# Substitutions in a nanobody against YvaP

The target was the putative HTH-type transcriptional regulator YvaP from Maritalea.

Target sequence: MIKIDPAEFYADDVLTCPVAAAVQTFSGKWKPILLHMLCERQMHFAQIDRALPKASKKVLTEQLRELEADGLITRTPTDERRVRVIYALSATGEKLAPILVQLYVWQKSRENEALTEAA

Starting nanobody, numbered sequentially along the chain: QVQLVETGGGLVQPGGSLRLSCTASGFTFVNFAMNWVRQAPGKGLEWLSRISFLGERAKYADSVKGRFTISRDNAKNTLYLQMNSLQPDDTAVYFCARSLRLYSDSIGDLGSWGQGTQVTVSS

In silico complex, binder last:
Amino acid sequence: MIKIDPAEFYADDVLTCPVAAAVQTFSGKWKPILLHMLCERQMHFAQIDRALPKASKKVLTEQLRELEADGLITRTPTDERRVRVIYALSATGEKLAPILVQLYVWQKSRENEALTEAA
Amino acid sequence: QVQLVETGGGLVQPGGSLRLSCTASGFTFVNFAMNWVRQAPGKGLEWLSRISFLGERAKYADSVKGRFTISRDNAKNTLYLQMNSLQPDDTAVYFCARSLRLYSDSIGDLGSWGQGTQVTVSS
Repeated sequence: MIKIDPAEFYADDVLTCPVAAAVQTFSGKWKPILLHMLCERQMHFAQIDRALPKASKKVLTEQLRELEADGLITRTPTDERRVRVIYALSATGEKLAPILVQLYVWQKSRENEALTEAA
Repeated sequence: QVQLVETGGGLVQPGGSLRLSCTASGFTFVNFAMNWVRQAPGKGLEWLSRISFLGERAKYADSVKGRFTISRDNAKNTLYLQMNSLQPDDTAVYFCARSLRLYSDSIGDLGSWGQGTQVTVSS
């Protein structure tokens, strides 16, 4: 049983609950999708852009930059004169990967239960 | 305790096919990318293939690309290797192993290994 001080979780603009903080780093429309794709393989920006045609390049670049700033992914240039960039999970992001997989499994289980109840 | 058990090896003629299985226990199988590795007589370990957590992506060494297919069944905790167009050079002990790093093809970045299954391709 965890004893929680409510003031600790409601302090100012900073999320102090570790679970809430973790969820915040990958929440939103595109970040979970980007992280899930990178769980499967490293990708160049062009591959990411092609896989997500409904997201603008500007939105994808901003989301990737935020994930990098949070330490979850890396950008590695592959050509000094032309910046072809490979995106991959960082070492920290690799530790997050099995957690994301468990979220996927949990969500699929919920969807199966909903279908069973509707039937 | 982590266990990986390979089965399905045997003797096959050149041009033939075999399907290897690797049954996993003692860990949450879906949390690991999985690999096949082989060791030919008198040779070192050769990484062959890796499959992602959910089986959506696979990578192959050039030596087996187009002939071998890696797959997994997460409900059965089982990894597979379908081997087609086998040649005498494919004769080896075949091992499964789980990844310690997501993108690495290095033998040193693989953990827990099975005991292997012998595949012999001979006339």

All structures and outcomes below were predicted by a structural model and have not been verified by experiment.

## V30F/L54Y

The first candidate enlarged two binder residues: Val30 in CDR1, which rested against target Val101, and Leu54 in CDR2, which met target Tyr104. Computed binding went down, and the starting design remained the incumbent, the best design so far. The model could not place the variant reliably. Crowding was a possible cause, but this pair alone could not show which substitution was responsible.

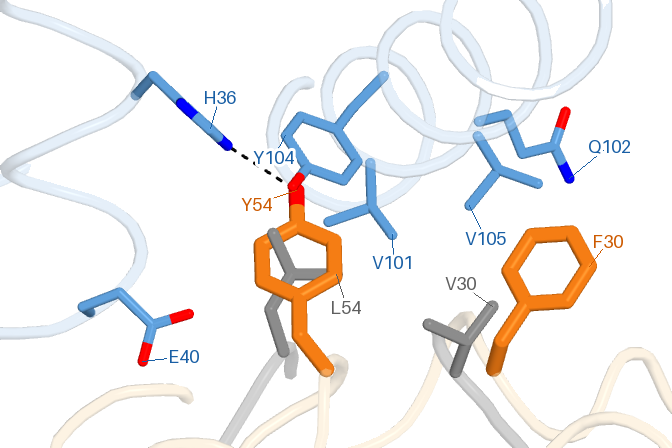
V30F/L54Y near target Glu40, Val101, Tyr104 and Val105, with old side chains in gray, new ones in orange and target residues in blue. In every panel, a dashed line is a polar contact in that particular model; the text counts only contacts that most of the models share.

## V30S

Binder Val30, in contact with Val101 on a target helix, was next changed to serine alone. This candidate was expected to be a much weaker binder. No dependable pose emerged, but a small hydroxyl-bearing side chain would plausibly cover the target valine far less well than a branched hydrocarbon.

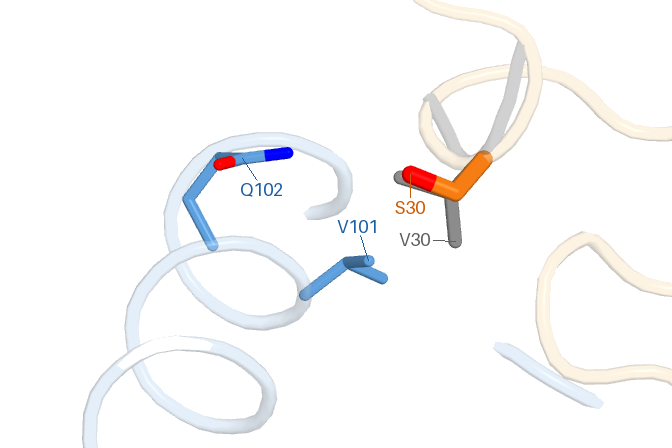
V30S beside target Val101 and Gln102, with the variant laid onto the earlier design's pose.

## F53N

Asparagine replaced Phe53 in CDR2, whose ring lay against the target's helical residues Cys39, Ala97 and Val101. By the model, the result was far less likely to bind, and its placement was uncertain. The phenylalanine had bridged nonpolar side chains from two stretches of the target, which a short polar amide probably could not do.

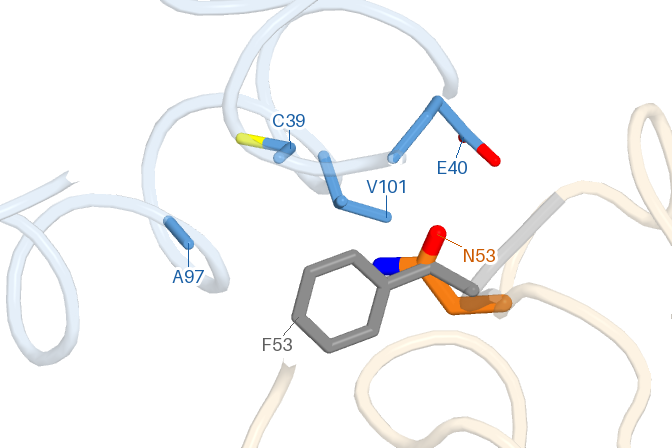
F53N among target Cys39, Glu40, Ala97 and Val101.

## Y103Q

Tyr103 in CDR3 became glutamine. The tyrosine had hydrogen-bonded to the backbone of target Leu38 and Leu89 while nestling against Arg41, Gln42, Ala88 and Leu89. Computed binding fell sharply, leaving the incumbent in place. No trustworthy arrangement was found for the complex. Glutamine can form hydrogen bonds too, so the likely deficit was the rigid ring, which offered a broad surface and held its hydroxyl in position.

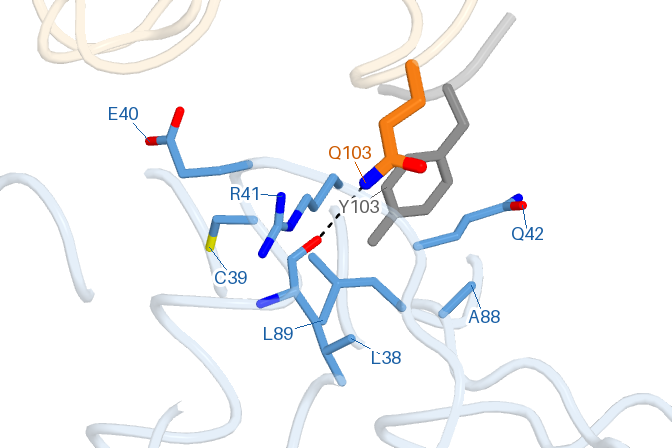
Y103Q with target Leu38, Arg41, Gln42, Ala88 and Leu89.

## R57Y

Tyrosine took the place of Arg57 in CDR2, which had touched target Glu40 and Arg41, its positive charge close to that of the latter. The candidate was a better predicted binder and became the incumbent.

Tyr57 lay against Arg41 on the target's loop. Nearby, the backbones of binder Leu54 and Glu56 gained hydrogen bonds to target Glu40, and Glu56 also settled against that residue. Removing the repulsion between the arginines probably let CDR2 sit more snugly, so that the benefit reached beyond the substituted position.

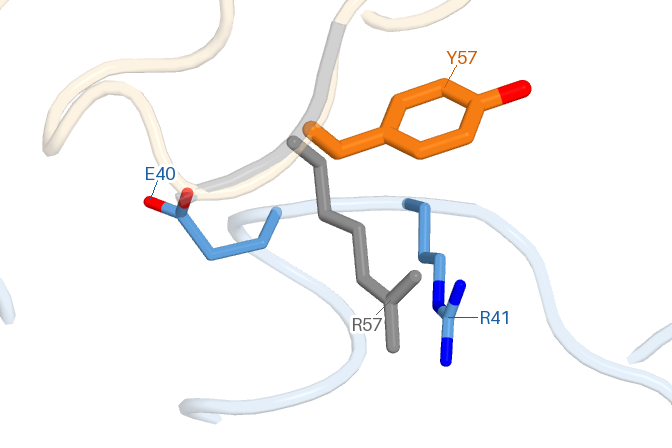
R57Y next to target Glu40 and Arg41.

## R101K

With Tyr57 carried forward, lysine was substituted for Arg101 in CDR3, the salt-bridge partner of target Glu94. Computed binding was essentially unchanged, and the arginine was kept. Lys101 only grazed Glu94, while binder Leu102 picked up a contact with target Cys39. Either that contact offset the loss, or the salt bridge contributed little, as is common when water competes for both charges.

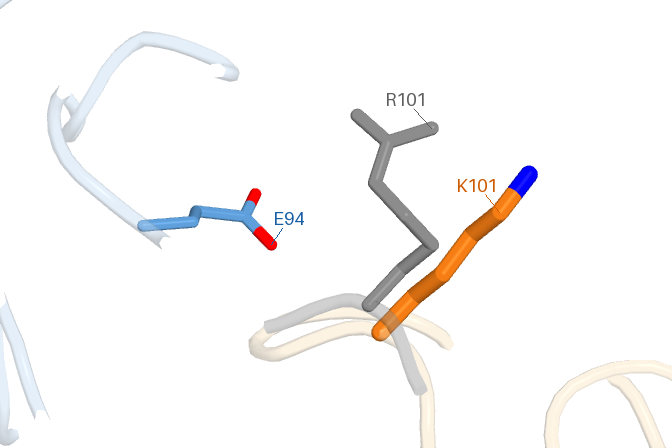
R101K and target Glu94.

## V30F

Phenylalanine returned at binder position 30, this time alone, replacing the valine that touched target Val101. By the model, the candidate was about as likely to bind as the incumbent, which therefore kept Val30.

The ring reached target Val101, Gln102 and Val105, but binder Asn31 lost its hydrogen bond to Gln102, perhaps an even trade. This tolerance pointed to L54Y as the likelier liability in V30F/L54Y, although that pair had been tried before R57Y was adopted.

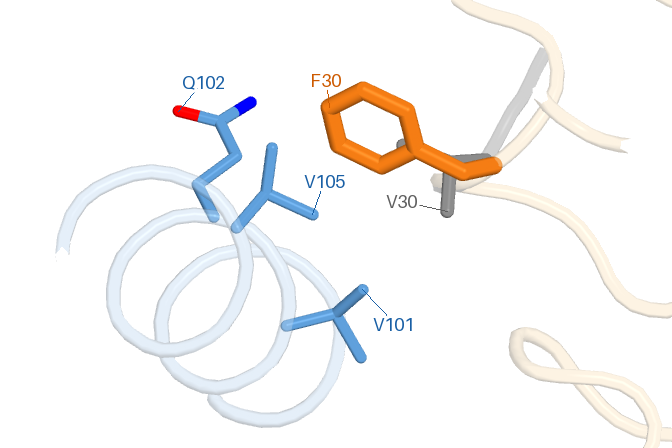
V30F alongside target Val101, Gln102 and Val105.

## L102W

Leu102 in CDR3, which leaned on target Glu94 and hydrogen-bonded to it through its own backbone, was changed to tryptophan. This made a poorer predicted binder, and the substitution was dropped.

Trp102 touched target Glu94 and Ala97 but lacked the backbone hydrogen bond. Binder Phe53 also lost contact with Ala97, and the salt bridge from binder Arg101 to Glu94 disappeared. The bulky indole seemed to have made room for itself at its neighbours' expense.

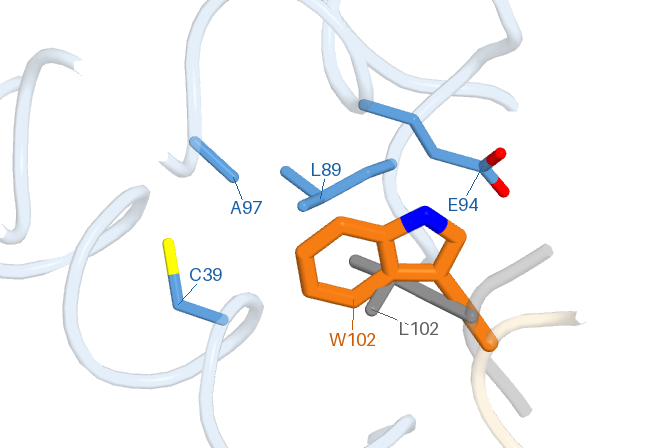
L102W with target Cys39, Leu89, Glu94 and Ala97.

## T28I

Isoleucine replaced Thr28 in CDR1, a residue that merely brushed target Gln102. Predicted binding held level, and the incumbent stood. Ile28 made the same glancing contact, suggesting that this position lay too far toward the rim for extra hydrophobicity to matter.

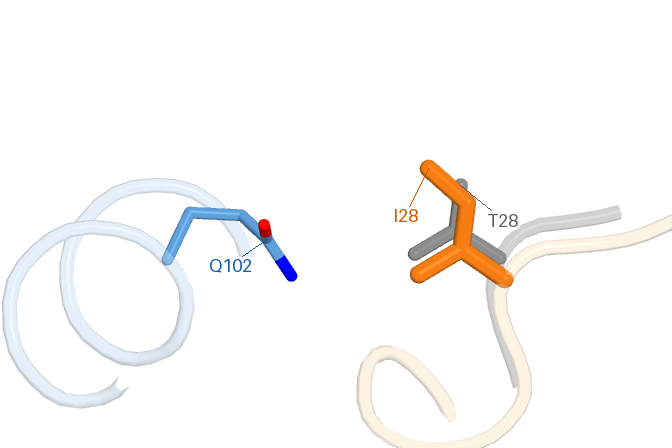
T28I near target Gln102.

## A33Y

Ala33 in CDR1, which had no consistent contact with the target, became tyrosine. Computed binding went up, and A33Y joined R57Y in the incumbent.

Tyr33 hydrogen-bonded to the backbone of target Cys39 and Glu40. The long, rigid side chain apparently spanned a gap that alanine's methyl group could not, bringing a hydroxyl to main-chain groups. Unlike L102W, this enlargement added contacts with no evident loss elsewhere.

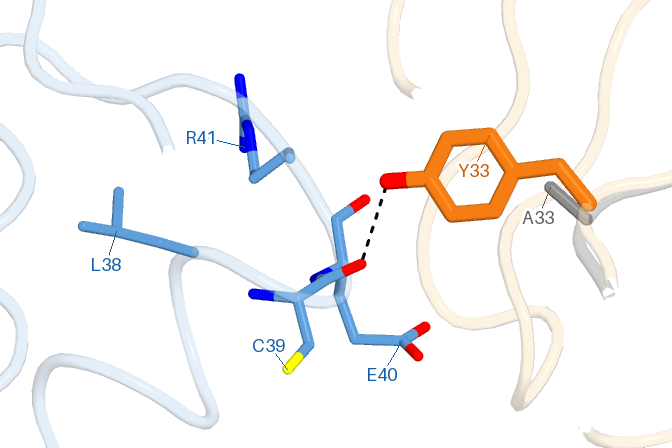
A33Y beside target Leu38, Cys39, Glu40 and Arg41.

## F53D/Y57E

Two acidic residues entered CDR2 together. Aspartate replaced Phe53, which covered target Cys39, Ala97 and Val101, and glutamate replaced Tyr57, which adjoined target Arg41. The candidate was far less likely to bind, by the model, and was set aside.

Its pose was too uncertain to interpret. Burying a carboxylate on a nonpolar patch is costly, and the earlier F53N result made position 53 the natural suspect, but the effect of Y57E could not be separated.

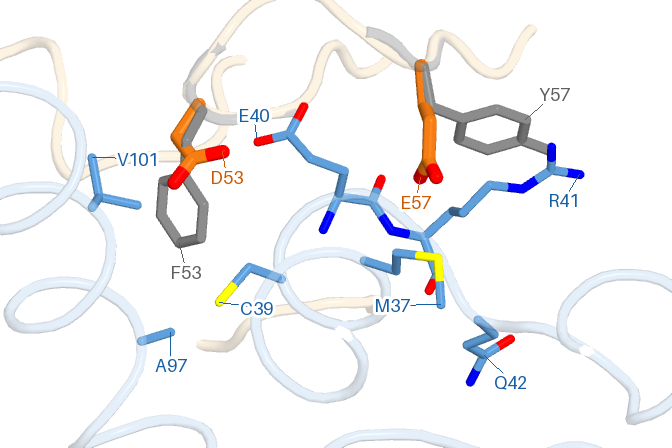
F53D/Y57E with target Cys39, Glu40, Arg41, Ala97 and Val101, the variant superimposed on the earlier design's pose.

## S52R

Arginine was introduced at Ser52 in CDR2, where the serine sat against target Glu40 and hydrogen-bonded to it. A large drop in computed binding followed, so the serine stayed. The model settled on no convincing pose. Although arginine complements glutamate in charge, it probably could not fit where so small a residue already reached its partner.

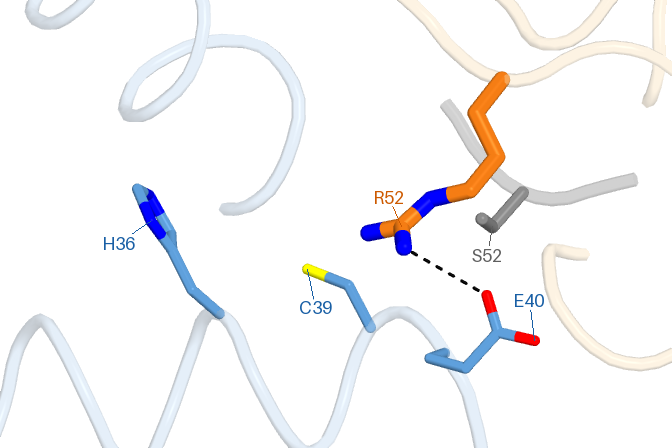
S52R near target His36, Cys39 and Glu40.

## N31V/Y57D

Valine replaced Asn31 in CDR1, which touched target Pro98 and Gln102 and hydrogen-bonded to the latter. Aspartate simultaneously replaced binder Tyr57, the neighbour of target Arg41. The candidate was expected to be a stronger binder, and both substitutions passed into the incumbent.

Val31 retained both contacts without the hydrogen bond, and Asp57 still lay against Arg41. Binder Val30 now reached target Val105, and a salt bridge to Arg41 appeared, formed by binder Glu56 rather than by the new aspartate. Valine may have suited the surface around Pro98, and a more acidic CDR2 may have suited Arg41, but neither substitution was tested alone.

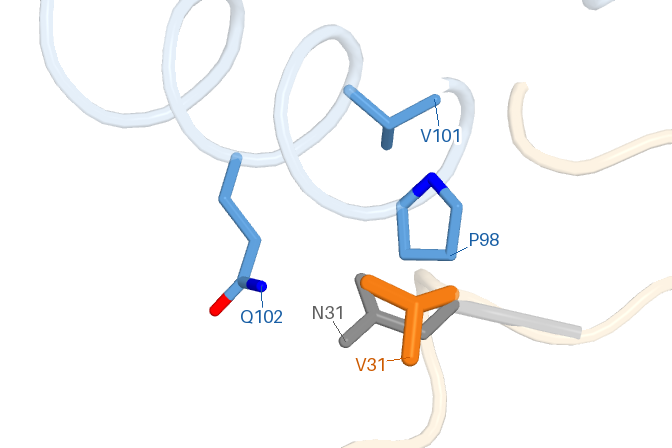
N31V with target Pro98, Val101 and Gln102.

## F53L/Y103Q

This candidate exchanged two of the binder's aromatic residues. Phe53, which contacted target Cys39, Ala97 and Val101 and made a backbone hydrogen bond to Glu40, became leucine. Tyr103, bonded to the backbone of target Leu38 and Leu89 and lodged between the Arg41 loop and the Ala88 strand, became glutamine. The outcome was a much poorer predicted binder, and neither change was kept.

Leu53 preserved the backbone bond but, of the three nonpolar partners, held only Val101. Gln103 just skimmed target Leu38, Arg41 and Gln42, and binder Leu102 lost its backbone bond to Glu94. Both sites gave up contacts, so both probably contributed.

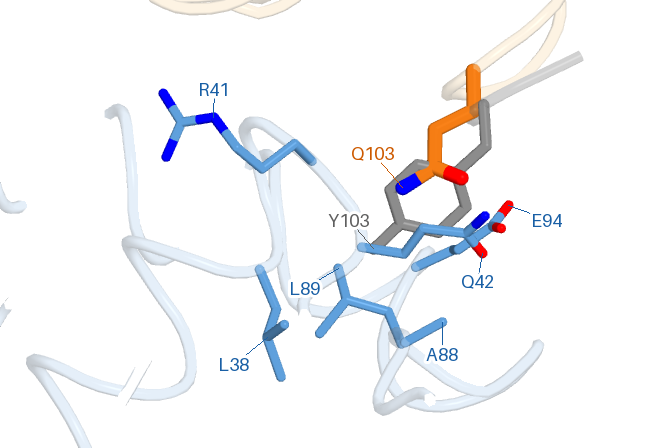
Y103Q among target Leu38, Arg41, Gln42, Ala88, Leu89 and Glu94.

## F53H

Histidine was substituted for binder Phe53, again at the patch formed by target Cys39, Ala97 and Val101. Computed binding went down steeply, and the incumbent was retained.

His53 touched only Val101 and lacked phenylalanine's backbone hydrogen bond to target Glu40, while binder Tyr103 no longer rested against target Leu89. Aromatic character alone seemed insufficient. Taken with the other variants here, the result suggested a need for both the size and the hydrophobicity of phenylalanine.

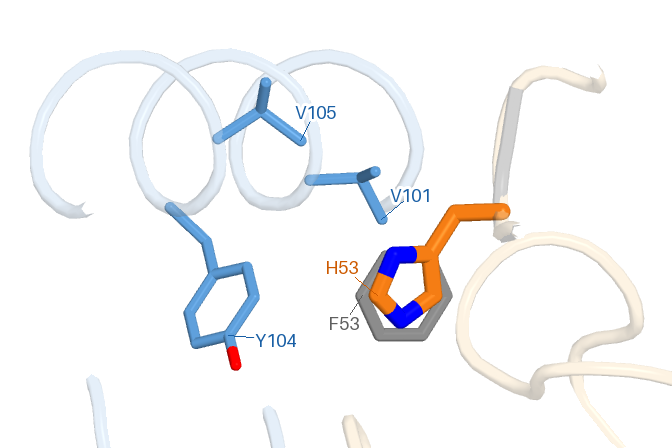
F53H with target Val101, Tyr104 and Val105, the old binder laid onto the new pose.

## The final design: N31V/A33Y/R57D

The best design overall was the incumbent established by N31V/Y57D, which also carried A33Y. It was expected to be a far stronger binder than the starting nanobody, and its interface was modelled with confidence.

Final sequence: QVQLVETGGGLVQPGGSLRLSCTASGFTFVVFYMNWVRQAPGKGLEWLSRISFLGEDAKYADSVKGRFTISRDNAKNTLYLQMNSLQPDDTAVYFCARSLRLYSDSIGDLGSWGQGTQVTVSS

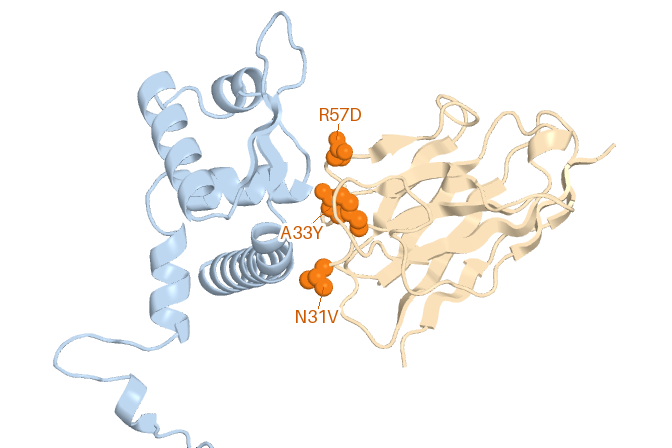
The whole final complex, with the target in pale blue, the binder in pale orange and the side chains changed by N31V/A33Y/R57D as orange spheres.

## What the predictions favored

The predictions favored a binder anchored by two aromatic residues: Phe53 on the nonpolar patch of target Cys39, Ala97 and Val101, and Tyr103 bonded to the backbone of target Leu38 and Leu89. Every candidate that replaced either fared much worse. A further tyrosine at binder position 33 helped, apparently by reaching the backbone of target Cys39 and Glu40.

Around target Glu40 and Arg41, the model preferred the small, hydrogen-bonding Ser52 in the binder and a position 57 free of positive charge. The best design had aspartate there, with binder Glu56 supplying the salt bridge. Along the target helix from Pro98 to Val105, binder position 30 called for a hydrophobic side chain, either valine or phenylalanine, while Val31 was supported only in combination with Asp57. Binder positions 28 and 101 were indifferent to the one substitution tried at each.

The changes to avoid, by these predictions, were polar residues at binder positions 30 and 53, loss of either anchoring ring, arginine opposite target Arg41, and added bulk at binder positions 52, 102 and possibly 54.